Working through swaps on a 68-residue minibinder against a GFA family protein

The target is a GFA family protein from Hyphomicrobiales, and the sequence below may be only one domain of it. The family takes its name from the glutathione-dependent formaldehyde-activating enzyme. The binder is a 68-residue minibinder. Every structure and every outcome here was computed by a prediction model, and none has been tested at the bench.

Target sequence: MSEVKTEPVAASLVDSIVADEAPAGAIKFYETADHKPAGFHFQCPCGCRQVGGVKVAGPGAWTWNGSRDKPTVRASVLLHNHDMSPHWHGYLTDGVWESC

Starting binder sequence: GIIVLEETDDYIIYVYPDEIPVPDYKAVKEKELTGPVSIGEDDNYYYFLMFYLKDNKSYPIYIAKKKN

In silico complex, binder last:
């Protein structure tokens, strides 16, 4: 279960993060009850189809540039396998996932 | 504050009830949970964020994993 590295992958907006057609690096934003952006789910950029999530508001939030189609979040994103081992680590910058 | 959903010797699973309605954690299936994403650490814990995804709704769930 070693951490994987990827070439840059464009994030794409999808209607469902779990749908078969959702590509690697896909993102789906979700909102608070008052219809403000709360974060997004993403499919791992490596193509393994694991899904992670990022918050842009509230406890544990990343900073976010406010863009839905070319999002930048900071700091890095470290997705783990369900056994808590590291899986993919990198940055989302201007709509591109890049391994660090 | 928080609501603790589960606590063992190794970890605490919890939610913030004012973010969304508290899920029925006993009904949660692993396949309905996203993978943990790191959100920080302190001297005693590593912290992770998961989401319970059910019926087009998303519920943040937090893990504090004990550091020893």

The site on the target is a patch of strands edged by loops. Its middle is largely greasy, with F42, W62, L78 and L79 close to the small residues G52 and G53. Around that sit more polar groups: H41, H80, H82, Q50 and the positively charged K55. The starting binder covered it mainly with two strands, residues 37–39 and 48–53, helped by a loop at 34–36 and a few residues near each end. In each round below, swaps were made on the parent, meaning the best design so far.

The first round combined S38→L, L53→Y and S58→A. S38, on a binder strand, paired with target L78 through its backbone, and its side chain hydrogen-bonded to H80. L53 lay against H41, while S58 touched Y30 and hydrogen-bonded to H41. The trio was computed to be unfavorable, so the parent stayed as it was. L38 kept the L78 pairing but lost H80, Y53 still covered H41, and A58 only grazed it. Losing polar contacts to two histidines may be part of the reason, though the swaps can't be separated.

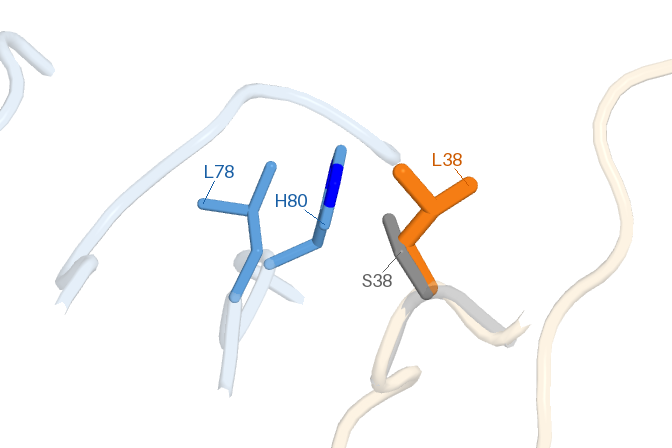
S38→L on the binder, old side chain in gray and new one in orange, with target residues L78 and H80 in blue. Here and below, any dashes link polar atoms that lie close in one sampled model; the discussion ignores those that don't recur across predictions.

Next came V37→D with I39→Y, both on the same strand. V37 sat against F42, G52, W62 and L79 of the target, and I39 against G60 and W62. Predicted affinity decreased by a large margin, and the parent was kept. D37 hydrogen-bonded to the backbone of G53 but gave up F42, W62 and L79, whereas Y39 held both of its old contacts. Putting a negative charge among greasy target residues is the likeliest problem.

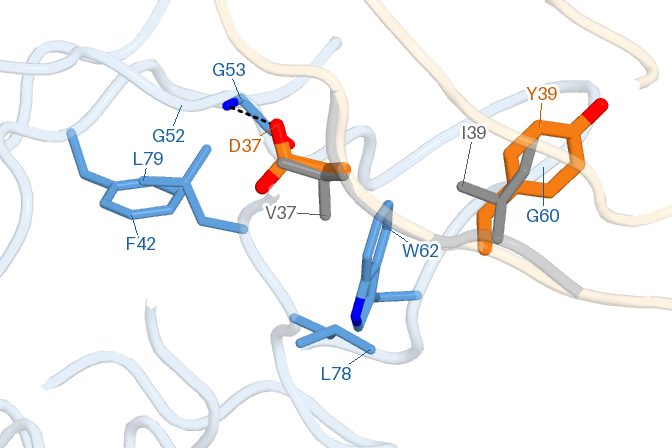
V37→D and I39→Y, shown with target residues F42, G52, G53, G60, W62, L78 and L79.

The third round paired S38→G with L49→R. S38 had the contacts described above, and L49, on the neighboring strand, lay along target K55. Predicted affinity was essentially unchanged, so the parent carried on. G38 kept its backbone pairing with L78 but, having no side chain, lost H80. R49 stayed against K55 and added a hydrogen bond to the backbone of G60. Gains and losses may simply have cancelled out, since Y16 and V37 also lost some contacts.

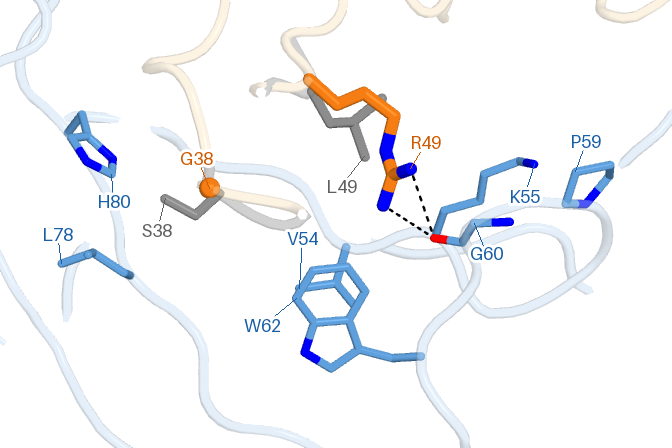
S38→G and L49→R, with target residues V54, K55, P59, G60, W62, L78 and H80.

Then Y16→F, I39→Y and L49→A went in together. Y16, in a binder loop, rested on P59; I39 covered G60 and W62; L49 covered K55. The combination was computed to be strongly unfavorable, and the parent was unchanged. F16 and A49 had no lasting contact with the target, Y39 kept only W62, and Y62 of the binder lost its hydrogen bond to the backbone of P59. Alanine is probably too short to cover K55, but that is only one of several losses.

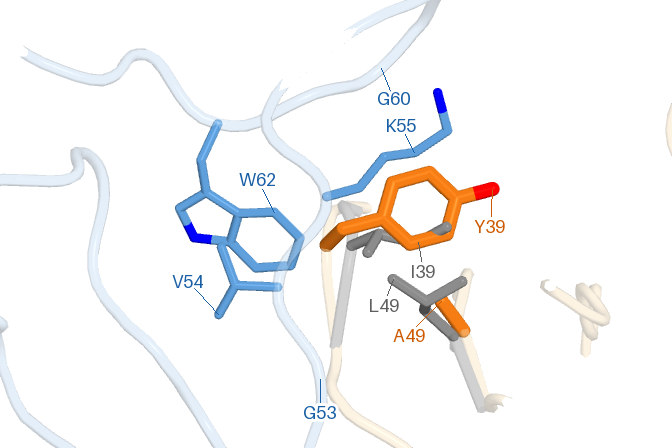
I39→Y and L49→A, with target residues G53, V54, K55, G60 and W62.

Another round made two conservative swaps, V22→I and K65→R. V22, in a loop, didn't touch the target at all, and K65, on the last strand, only brushed M84. Predicted affinity increased, and this pair became the new parent. The contacts don't say why: I22 still touched nothing on the target, and R65 met M84 as lightly as the lysine had.

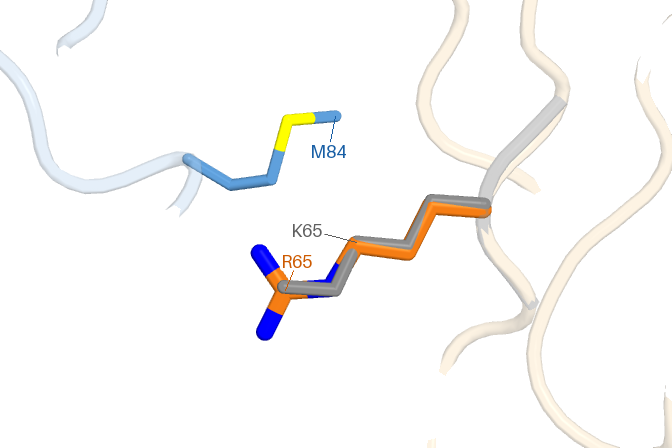
K65→R beside target residue M84.

On that new parent, E19→F, S38→E and F48→V were tried at once. E19 formed a salt bridge with K55, S38 had its usual L78 and H80 contacts, and F48 lay across H80 and M84. The predicted loss was large, and the parent stayed. E38 actually kept all the contacts of the serine. F19, however, touched nothing steadily, and V48 reached only M84. An uncharged ring can't replace the salt bridge to K55, and valine is smaller than phenylalanine, so either change could have contributed.

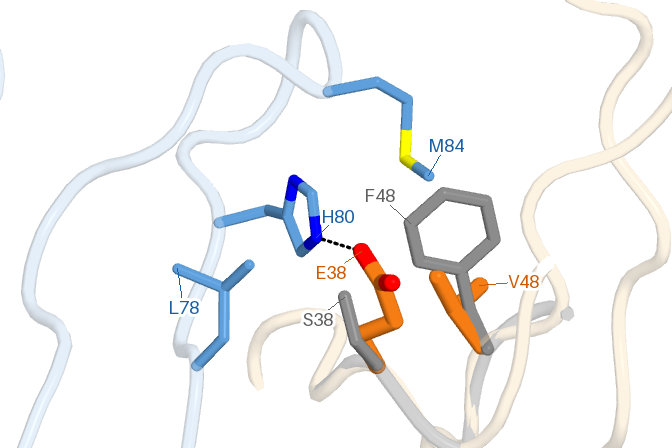
S38→E and F48→V, with target residues L78, H80 and M84.

T34→L, L49→E and Y62→M followed. T34, in the loop, contacted V51 and G52. L49 covered K55, and Y62 lay on K55 and P59 with a hydrogen bond to the P59 backbone. Here too predicted affinity fell sharply, leaving the parent in place. L34 kept V51 but not G52, E49 scarcely met K55, and M62 had no steady contact. The E19 salt bridge to K55 disappeared as well. Much of the cover over K55 and P59 was lost, which is a reasonable explanation, but no single swap can be blamed.

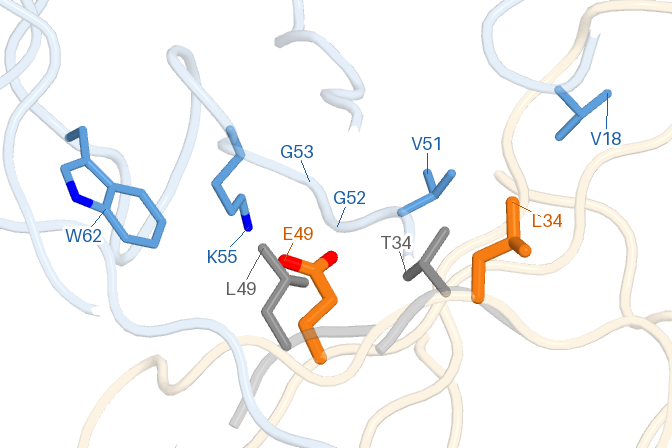
T34→L and L49→E, with target residues V18, V51, G52, G53, K55 and W62.

The following round changed two residues on one strand, F51→M and L53→Y. F51 reached Y30, H41, G53 and K55, and L53 lay on H41. The pair was computed to be far less favorable than the parent, which was retained. Oddly, the contacts looked intact: M51 kept all four partners and added V54, and Y53 still covered H41. The loss of an aromatic ring at 51 is a possible cause, but a contact list alone would not have predicted this result.

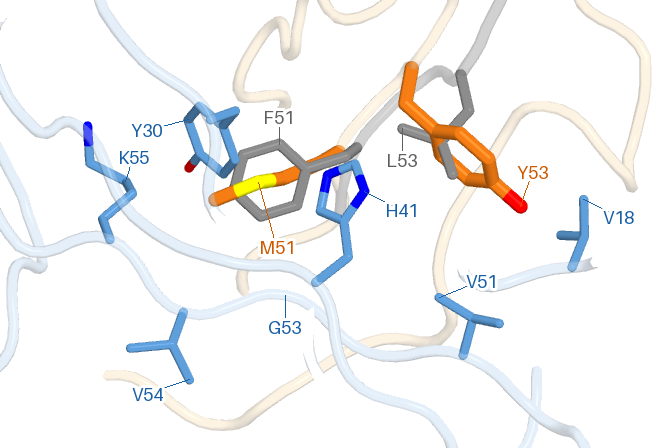
F51→M and L53→Y, with target residues V18, Y30, H41, V51, G53, V54 and K55.

Three loop swaps came next: I20→E, P21→Q and G35→N. I20 and P21 had no steady contact with the target, and G35 paired with V51 through its backbone only. Predicted affinity increased, and all three swaps were carried into the new parent. E20 now hydrogen-bonded to the backbone of A33. N35 kept the V51 pairing while its side chain met Q50, L79 and H82 and hydrogen-bonded to the backbone of H80. Q21 still touched nothing. New polar contacts at 20 and 35 plausibly helped, but this round doesn't show which mattered.

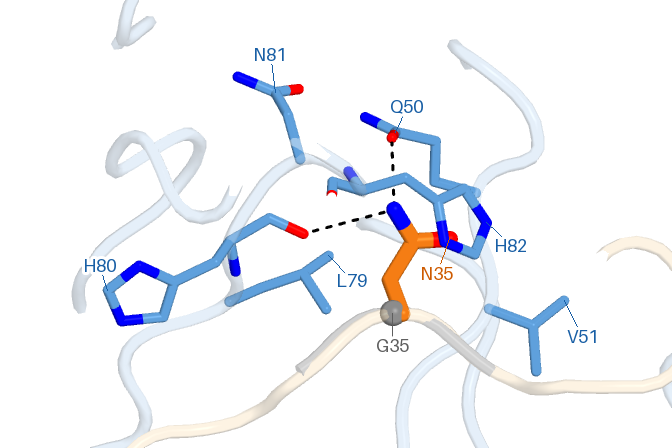
G35→N, with target residues Q50, V51, L79, H80, N81 and H82.

N35→A was then tested along with F48→Y. N35 had the contacts just listed, and F48 covered H80 and M84. The result was roughly level with the parent, so neither swap was kept. A35 held only the backbone pairing with V51, while Y48 covered the same two residues as the phenylalanine. Since most of the N35 side-chain contacts vanished without a clear predicted cost, they may be worth less than they look, unless Y48 made up the difference.

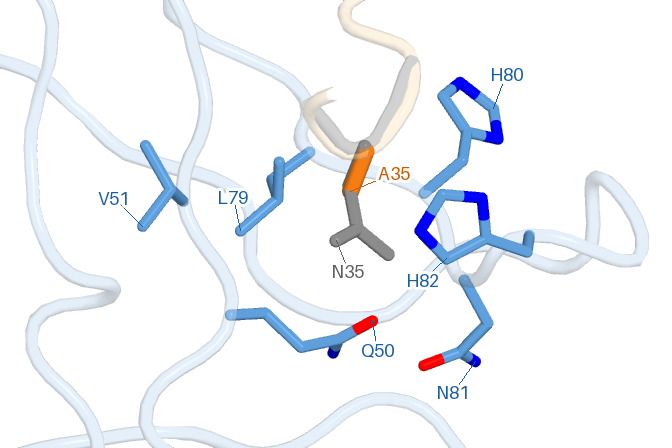
N35→A, with target residues Q50, V51, L79, H80, N81 and H82.

E20→K, L33→A and V37→I formed the next set. E20 hydrogen-bonded to the A33 backbone, L33 only skimmed H82, and V37 filled its place among F42, G52, W62 and L79. This set was predicted to be much worse, and the parent held. I37 kept every valine contact and added V77 and L78, so lost contact at 37 isn't the explanation. K20 lost its hydrogen bond, A33 was as marginal as before, and T34, I63 and R65 each lost a contact. The contacts don't settle which swap did the harm.

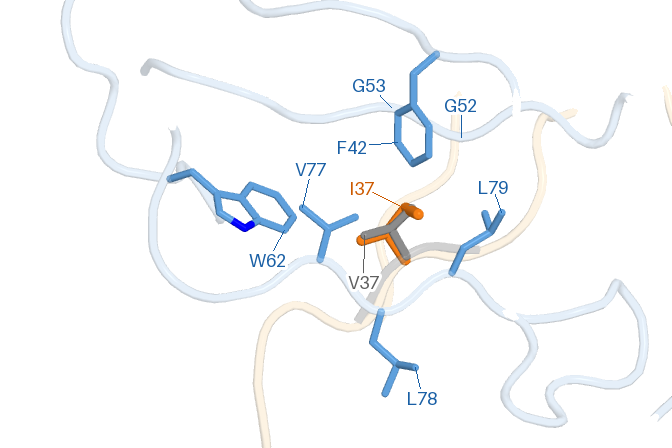
V37→I, with target residues F42, G52, G53, W62, V77, L78 and L79.

N35→Y, V37→S and F48→T were combined after that. In the parent, N35 bridged Q50, H82 and the H80 backbone, V37 sat in the greasy center, and F48 covered H80 and M84. Predicted affinity dropped heavily, and the parent survived. Y35 gained contacts with H80 and N81 but no longer hydrogen-bonded to H82. S37 kept only W62 and bonded to the G53 backbone, and T48 kept only M84. Small, polar side chains where greasy ones had been are the likely weakness.

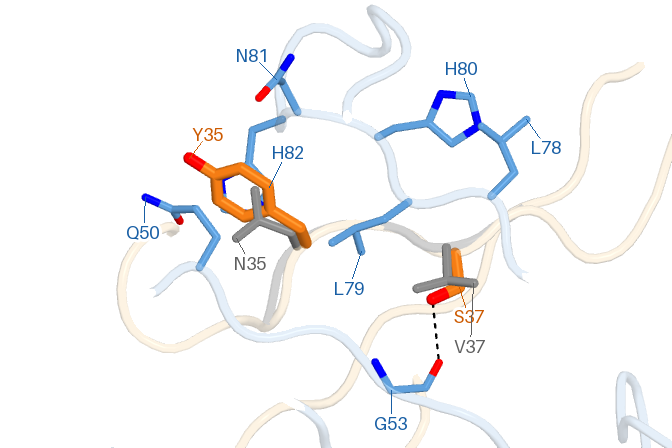
N35→Y and V37→S, with target residues Q50, G53, L78, L79, H80, N81 and H82.

V37→Y, L49→R and F51→I altered three strand residues at once. V37 was in its central position, L49 now covered both K55 and W62, and F51 spanned Y30, H41, G53 and K55. The outcome was strongly unfavorable by computation, so the parent didn't change. The model couldn't settle on a reliable placement for this variant, which leaves no new contacts to read. The bulk of tyrosine at 37 may be a factor, but that is a guess.

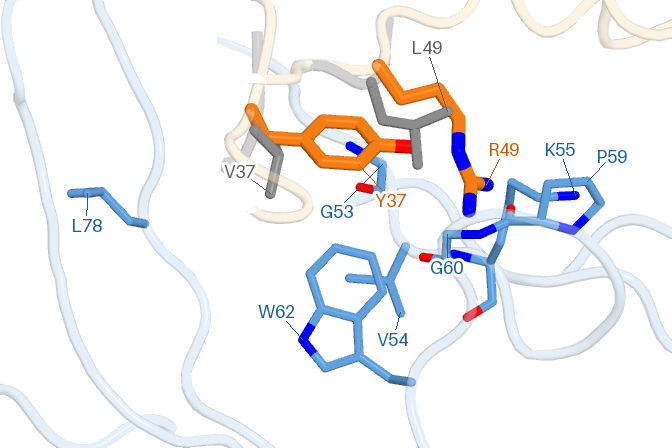
V37→Y and L49→R, with the variant laid onto the earlier design's pose, and target residues G53, V54, K55, P59, G60, W62 and L78.

F51→I came back with a different partner, L33→F. F51 had the same four contacts, and L33 still only skimmed H82. Predicted affinity decreased plainly, and the parent remained. I51 kept H41 and G53 but lost Y30 and K55, while F33 touched H82 no more firmly than the leucine had. The smaller, non-aromatic side chain at 51 probably covers less of the target.

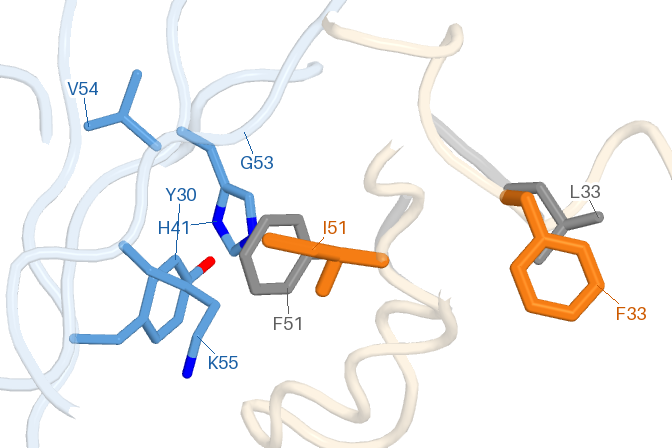
L33→F and F51→I, with target residues Y30, H41, G53, V54 and K55.

N35→D and Y62→E each introduced a negative charge. N35 had its network around Q50 and H82, and Y62 lay on K55 and P59. The double swap was computed to be unfavorable, and the parent was kept. D35 held on to Q50 and the V51 pairing but lost L79, H82 and the H80 backbone. E62 formed a salt bridge with K55 but gave up P59. That new charge pair evidently didn't offset the other losses in the prediction.

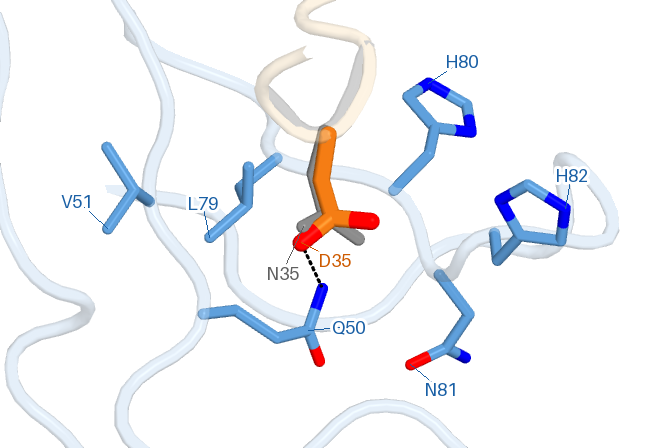
N35→D, with target residues Q50, V51, L79, H80, N81 and H82.

V37→E and F51→L made up the last round. V37 contacted F42, G52, W62 and L79, and F51 contacted Y30, H41, G53 and K55. Predicted affinity fell steeply, and the parent stood. E37 kept most of its neighbors, exchanged G52 for G53 and hydrogen-bonded to the G53 backbone; L51 lost H41. As with aspartate, a charge in a greasy setting is the likely trouble at 37, with the lost ring at 51 perhaps adding to it.

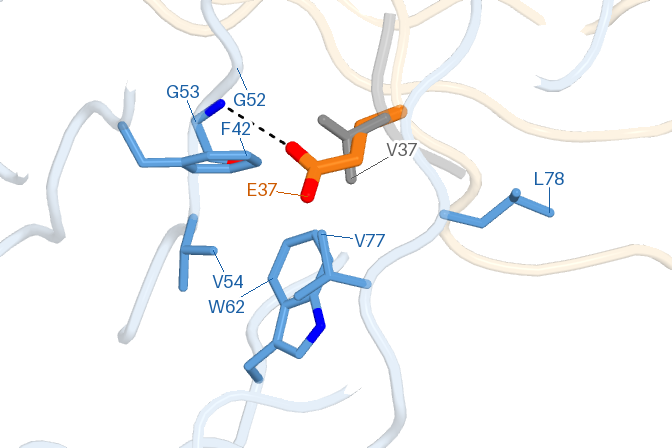
V37→E and F51→L, with target residues F42, G52, G53, V54, W62, V77 and L78.

The best design overall is therefore the start plus V22→I, K65→R, I20→E, P21→Q and G35→N, and it is predicted to bind far better than the start did.

Final binder sequence: GIIVLEETDDYIIYVYPDEEQIPDYKAVKEKELTNPVSIGEDDNYYYFLMFYLKDNKSYPIYIARKKN

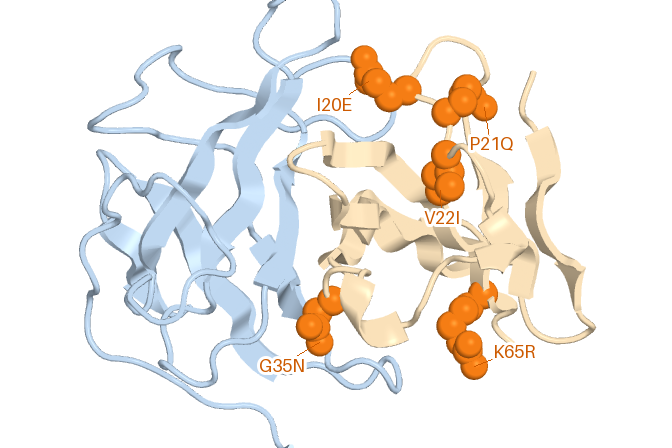
The whole final complex, target in pale blue and binder in pale orange, with side chains that differ from the start as orange spheres.

As for what this target wants, the predictions favor a greasy, well-filled center. Binder position 37 faces F42, W62 and L79, and valine was never bettered there: aspartate, glutamate, serine, tyrosine and even isoleucine all came in sets that fell far behind. Charge is the clearest thing to avoid, while the isoleucine result remains unexplained. Position 51 favors phenylalanine, since methionine, isoleucine and leucine all came with losses. Position 48 seems to need a ring over H80 and M84. Tyrosine was tolerated, but valine and threonine lost H80 and appeared in poor sets. At 39, isoleucine is the safer choice over W62, as both sets with tyrosine did badly.

Around K55, the predictions favor keeping E19 for its salt bridge, a long side chain at 49, and Y62 across K55 and P59. Leucine suits 49, and arginine was tolerated once, but alanine and glutamate came with large losses. S58, near H41, is also best left alone on the present evidence. In the loop, asparagine at 35 and glutamate at 20 arrived with a gain, yet alanine at 35 cost little, so that asparagine looks useful rather than essential. Finally, two swaps with almost no target contact, at 22 and 65, came with a predicted gain, so positions away from the main contacts are worth trying too. Nearly all these swaps were made in groups, so each preference is a lead to test singly.